# Mutating a minibinder against an Hpt domain

The target was an Hpt domain-containing protein from Hyphomicrobiales, and the sequence used may represent just one of its domains.

Target sequence: MAEDAAVLNEAHLDRQTMHNEALKVEILSLFVTEADRLLNQVKEAKTSSARGERVHALKGLARNVGAERLALAAARTEERLKAEGCDLAPLEAAVQEVVRYLART

The starting minibinder, 91 residues long: MPNSRDERAERLGRKILKAAIRIFLIDGPSPDLVRFIISLIELLKNGEFDKETIEEVLEELKEIFEEMPDPDDEIEEELEELEEDYEEIYN

Structure prediction before any mutation:
Amino acid sequence: MAEDAAVLNEAHLDRQTMHNEALKVEILSLFVTEADRLLNQVKEAKTSSARGERVHALKGLARNVGAERLALAAARTEERLKAEGCDLAPLEAAVQEVVRYLART
Amino acid sequence: MPNSRDERAERLGRKILKAAIRIFLIDGPSPDLVRFIISLIELLKNGEFDKETIEEVLEELKEIFEEMPDPDDEIEEELEELEEDYEEIYN
């Protein structure tokens, strides 16, 4: 299950965009901008509740485009936010991973 | 001039596209949303920025937003700004 997660499930995204390449490009361009924005909001959040809302939003964003590894990292971070001092490095690494993946294509 | 009506109309069209894609990113795809975005991309490529066309596009975006299961406050604010931009360009 989790061990087969893709950096980006492109077959899923192709189906969701009705195989329209222009739409796919626009979605992925905005996804990169929004993922970075949400990650910064997670880092800057002042309360556990506010941080959890931003992680939840990033999880949803990732699922909707098929960024499966990022969605898993966000879900794990979401579970760990109950503890003070939650480590955000895995979440940040997963965002960087999908951004680098998209830069290669 | 950067303030020409055609340039402002194109900028408005790009903002509408961005708002629709944000709905995709938050709410996920639906057939109506995907078809709307595809048609909007084609309108932008063809330079179809007349008042009637943009008015219909804005109305369809509002209908899509109203169907969101969990309406997003930031998108609602953006819709208000899009309406203001529309009025400034065409009225």

The target's site was mostly helical. Its hydrophobic L23, I27, L30, F31 and L61 lay alongside polar Q16, T17, E26 and N64, while a loop supplied M18 and N20. The binder met this surface mainly with helices 1 and 2.

All structures were modelled, and computation, not experiment, decided whether a mutation helped, hurt or left binding alone. Each round mutated the incumbent, the best binder so far. Residues below are the binder's unless marked as the target's.

## Round 1: I21E + L25N

With I21E + L25N, predicted binding was far weaker. In helix 1, I21 had rested against target E26, I27 and L30, and L25 against target L30, F31 and L61. The variant could not be placed reliably, probably because burying polar groups on this greasy patch is costly.

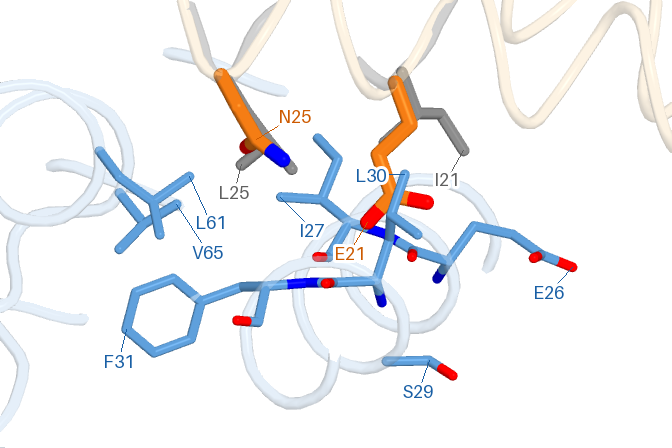
I21E + L25N overlaid on the incumbent's pose near target I27, L30 and F31, with old side chains gray, new ones orange and target residues blue. Each close-up shows one of several predicted models, with close polar atoms joined by dashes; the discussion ignores those that don't recur across predictions.

## Round 2: L25K + P29L

L25K + P29L also underperformed badly in silico. A charge replaced the leucine, and the loop lost the proline that had touched target Q16. No convincing binding mode emerged, and lysine's poor match to a hydrophobic surface is one likely reason.

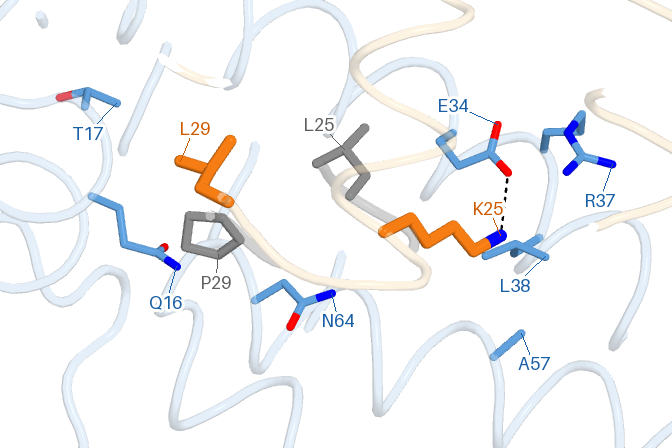
L25K + P29L with target Q16, T17, E34 and N64.

## Round 3: I26V + G28S

Predicted affinity was about the same with I26V + G28S, so the incumbent stayed. The backbone hydrogen bond from position 26 to target N64 faded to a glancing contact, and S28 in the loop found no lasting partner. Target Q16 traded P29 for F24, perhaps offsetting the losses.

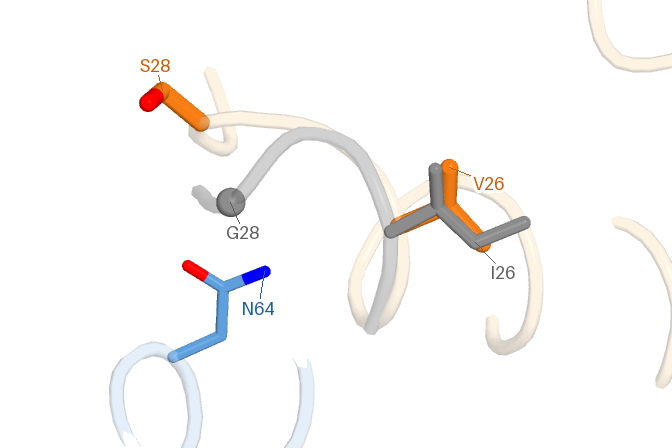
I26V + G28S beside target N64.

## Round 4: I21S + L25Y

I21S + L25Y was predicted to diminish binding sharply. No dependable complex formed in the model. Serine probably covered too little of target I27 and L30, while tyrosine may have been too bulky for the leucine's place against target F31 and L61.

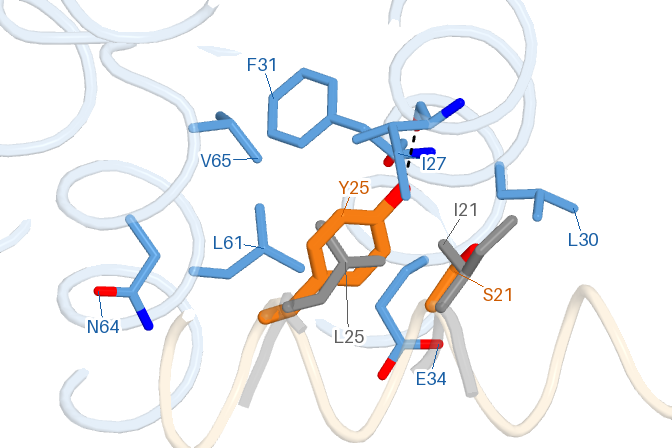
I21S + L25Y with target I27, L30, F31 and L61.

## Round 5: R22K + E80K

R22K + E80K left the modelled interaction essentially unchanged and was not kept. In helix 1, R22 had sat near the like-charged target R37, whereas K22 formed a salt bridge with target E34. Position 80 in helix 4 stayed off the interface. The better charge pairing brought no evident gain.

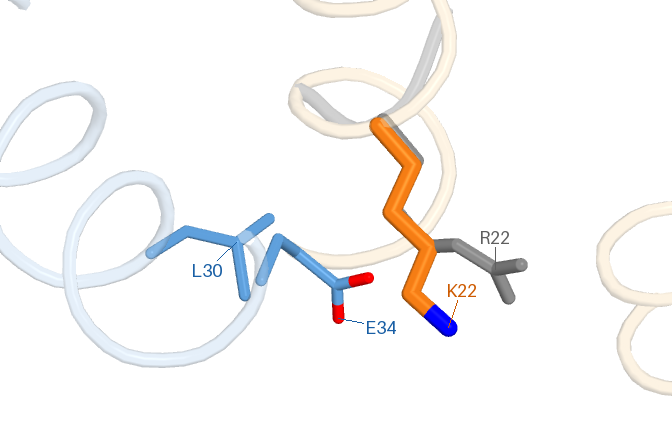
R22K near target L30 and E34.

## Round 6: L40I + I41V

Predicted affinity was lower after L40I + I41V. In helix 2, I41 had nestled against target A22 and L23, but the shorter valine only grazed target A22. Position 40 made no stable target contact either way, so lost reach at 41 is the likelier explanation.

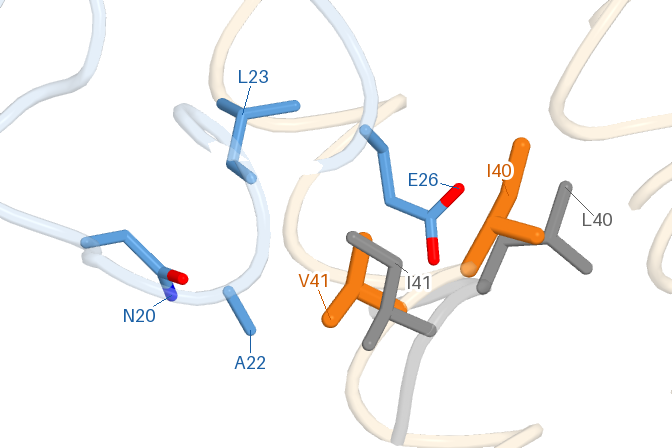
L40I + I41V with target N20, A22, L23 and E26.

## Round 7: I21Y + I38A

The modelled interaction got weaker with I21Y + I38A. Tyrosine kept the contacts of I21 and added target L23, and F24 and P29 gained contacts too. However, A38 gave up packing against target N20 and L23, and I41 lost target A22 and L23. Loosening helix 2 apparently outweighed the gains.

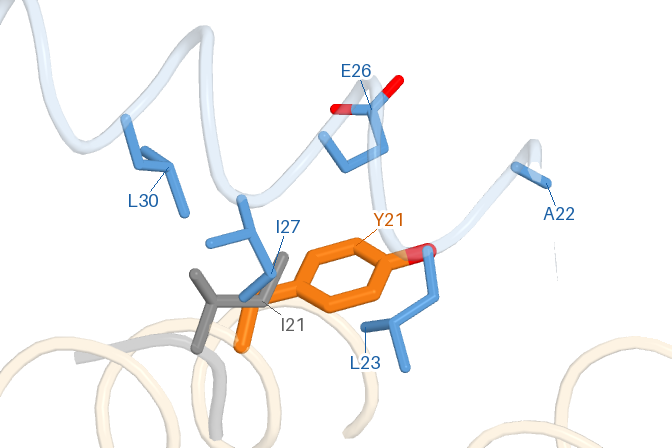
I21Y among target L23, E26, I27 and L30.

## Round 8: I26V + P31E

I26V + P31E outperformed the starting design in silico and became the incumbent. This time V26 kept the backbone hydrogen bond to target N64. In helix 2, P31 had only brushed target M18, whereas E31 packed against it, plausibly through the carbon stretch of its longer side chain. Since I26V brought no gain in round 3, P31E may have mattered more, but neither was tested alone.

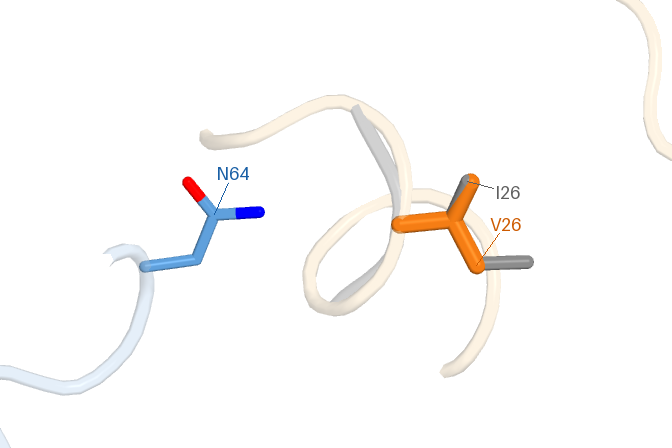
I26V beside target N64.

## Round 9: M1S + V34S

M1S + V34S was predicted to boost binding further, and both mutations were carried forward. In helix 2, V34 had leaned on target T17 and M18. Serine retained the methionine contact and hydrogen-bonded to the backbone of target Q16, a natural partner for a small hydroxyl group.

Elsewhere, P29 reached target N64 and I38 reached target M18. L17 loosened from target E26, and the salt bridges from R14 to target E26 and E74 to target R37 disappeared. Position 1 had no lasting target contact, which points to V34S without isolating it.

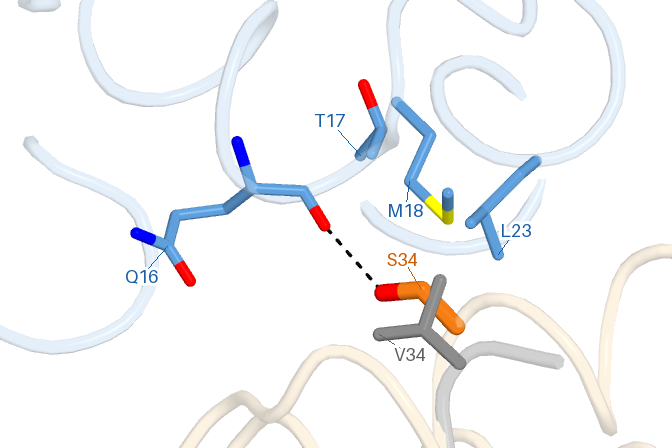
V34S with target Q16, T17, M18 and L23.

## Round 10: F24S + V26E

Against the new incumbent, F24S + V26E gave far lower predicted affinity. The F24 ring in helix 1 had spanned target Q16 and I27, while serine merely skimmed target I27 and N64. The new glutamate lost the backbone hydrogen bond to target N64, and P29 slipped off that residue too. Together, these changes probably unseated the end of helix 1.

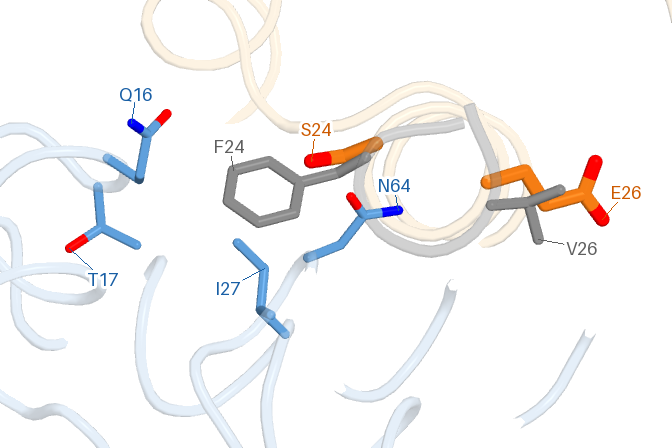
F24S + V26E with target Q16, T17, I27 and N64.

## Round 11: L17E + L25K

Predicted binding was much weaker with L17E + L25K, and the binder had no trustworthy placement. L17 had only grazed target E26, but a glutamate there could repel it. Lysine again put a charge where leucine had met target L30, F31 and L61.

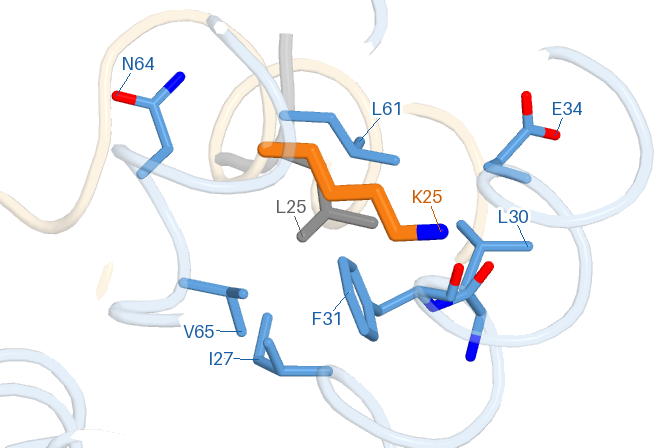
L25K overlaid on the incumbent's pose near target L30, F31 and L61.

## Round 12: L17F + G28L

L17F + G28L underperformed by a wide margin in silico. F17 gained packing against target E26 as I21 lost it, and I38 lost target M18. Position 28 still only brushed target N64. These shifts hardly explain so large a drop, though the loop may need glycine's flexibility.

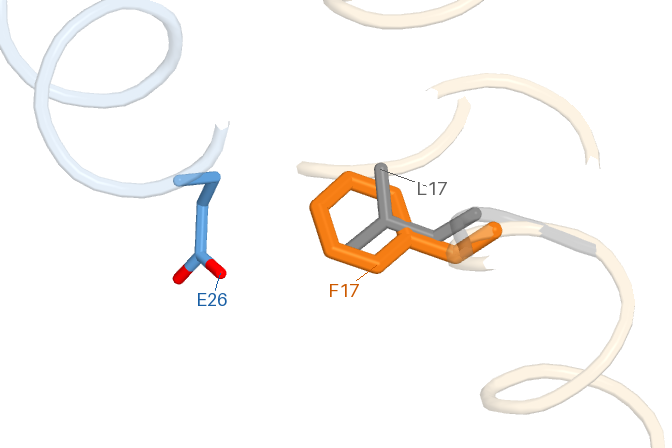
L17F beside target E26.

## Round 13: F24W + P29L

F24W + P29L made the modelled interaction far weaker. Tryptophan preserved the contacts with target Q16 and I27, but L29 lost proline's fit against target Q16 and N64, and I38 left target M18. New salt bridges, R22 to target E34 and E74 to target R37, did not compensate. The larger ring or a less rigid loop could be responsible.

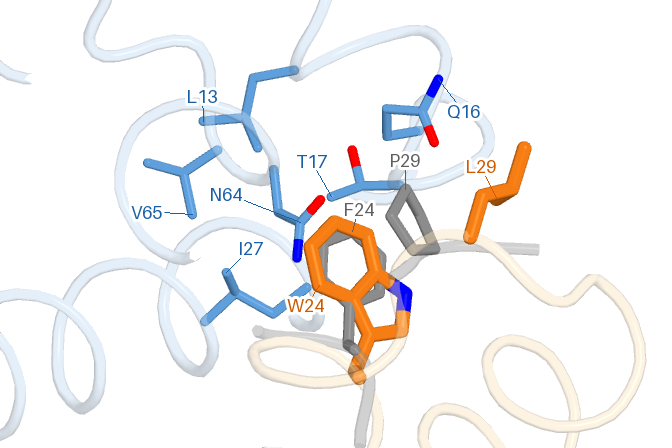
F24W + P29L with target Q16, I27 and N64.

## Round 14: L17M + L25P

Predicted affinity was much lower for L17M + L25P, with no credible docking arrangement. Methionine was a mild swap at the interface's edge. Proline, however, tends to distort helices, and probably disturbed both the hydrophobic packing at 25 and its backbone hydrogen bond to target N64.

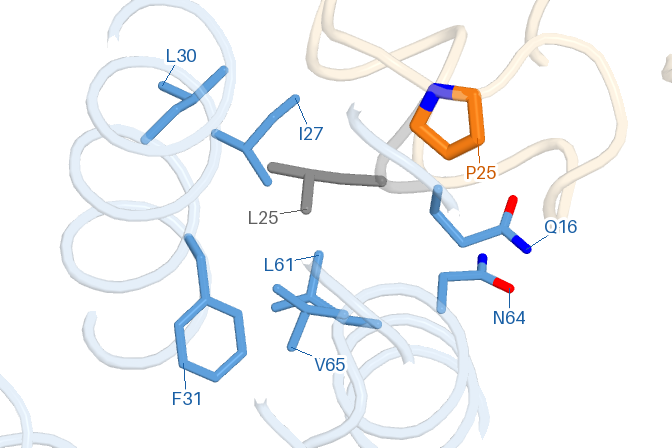
L25P overlaid on the incumbent's pose near target L30, F31, L61 and N64.

## Round 15: G28K + I38V

G28K + I38V was predicted to diminish binding greatly. V38 still touched target N20 and L23 but no longer reached target M18. K28 found no steady partner, and P29 lost target N64. Serine had been tolerated at 28, so size there may matter more than glycine itself, although shortening I38 could also account for the loss.

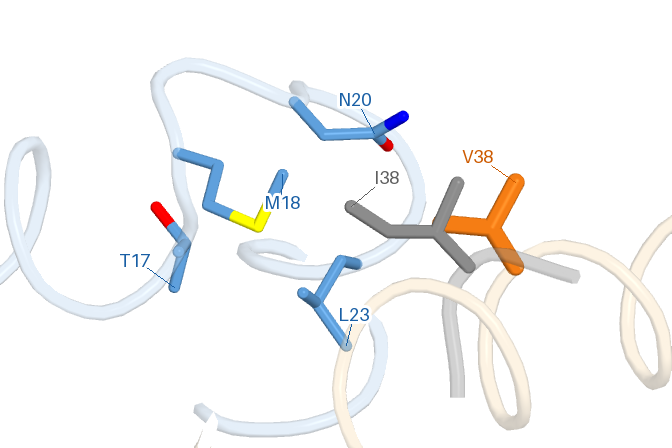
I38V with target T17, M18, N20 and L23.

## Round 16: K18D + L25K

With K18D + L25K, predicted binding was again far weaker, and the model gave no reliable complex. K18 in helix 1 had lain against target L30, a contact that short, charged aspartate would struggle to replace. Losing L25 probably compounded the damage on the same patch.

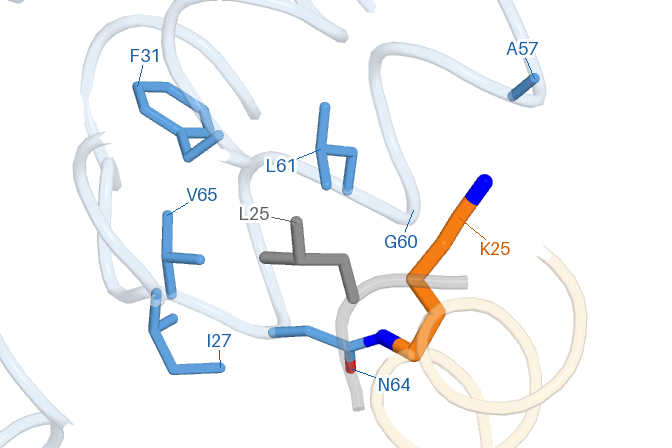
L25K with target I27, F31, L61 and N64.

## Round 17: R35M + I38Q

R35M + I38Q heavily underperformed the incumbent in silico. M35 kept arginine's contact with target M18. Q38 gained a hydrogen bond to target N20 but abandoned target M18 and L23, and E31 also lost target M18. The polar bond seems to have been poor compensation for hydrophobic packing.

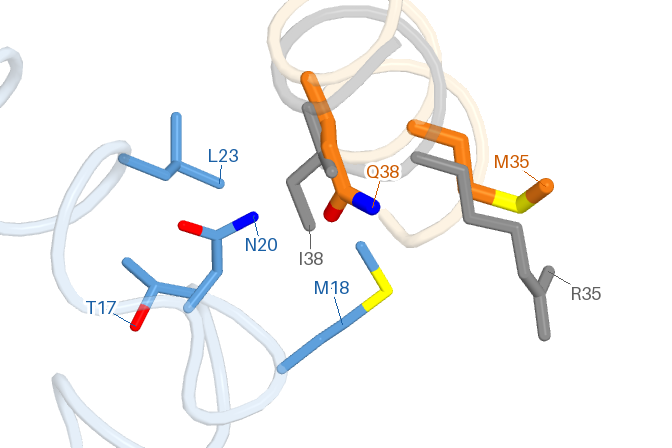
R35M + I38Q with target T17, M18, N20 and L23.

## Round 18: S34V + I37L

Predicted affinity held roughly steady with S34V + I37L, and the incumbent remained. L37 touched target L23 as isoleucine had. Restoring valine exchanged the hydrogen bond to target Q16 for packing against target T17. R14 and L17 regained target E26, while K18, P29 and E31 lost contacts. Serine therefore appears dispensable at 34, at least alongside L37.

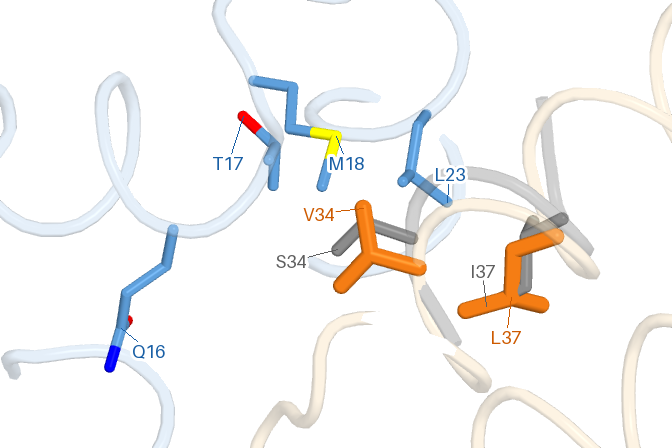
S34V + I37L with target Q16, T17, M18 and L23.

## The final design

The best design came from round 9 and carried M1S + I26V + P31E + V34S. Its predicted binding was far stronger than the starting design's, and its interface was modelled with confidence.

Final sequence: SPNSRDERAERLGRKILKAAIRIFLVDGPSEDLSRFIISLIELLKNGEFDKETIEEVLEELKEIFEEMPDPDDEIEEELEELEEDYEEIYN

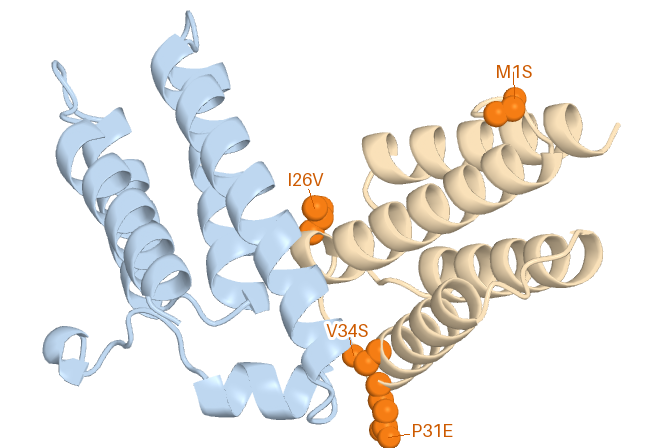
The final complex, with the target pale blue, the binder pale orange and side chains that differ from the start as orange spheres.

## What this target wants

Mutations came in pairs, so individual preferences are inferences. In helix 1, the predictions favored hydrophobic I21, F24 and L25 over target I27, L30, F31 and L61, with backbone hydrogen bonds from 25 and 26 to target N64. In the loop, they favored a small residue at 28 and proline at 29.

In helix 2, the predictions favored isoleucine or leucine at 37 and isoleucines at 38 and 41, all around target L23. Glutamate at 31 and serine or valine at 34 suited the surface near target M18.

They argued against replacing L25 with polar, charged, aromatic or helix-breaking residues, making 21, 24 or 38 polar, and shortening 38 or 41. Added salt bridges never made up for lost packing in these models.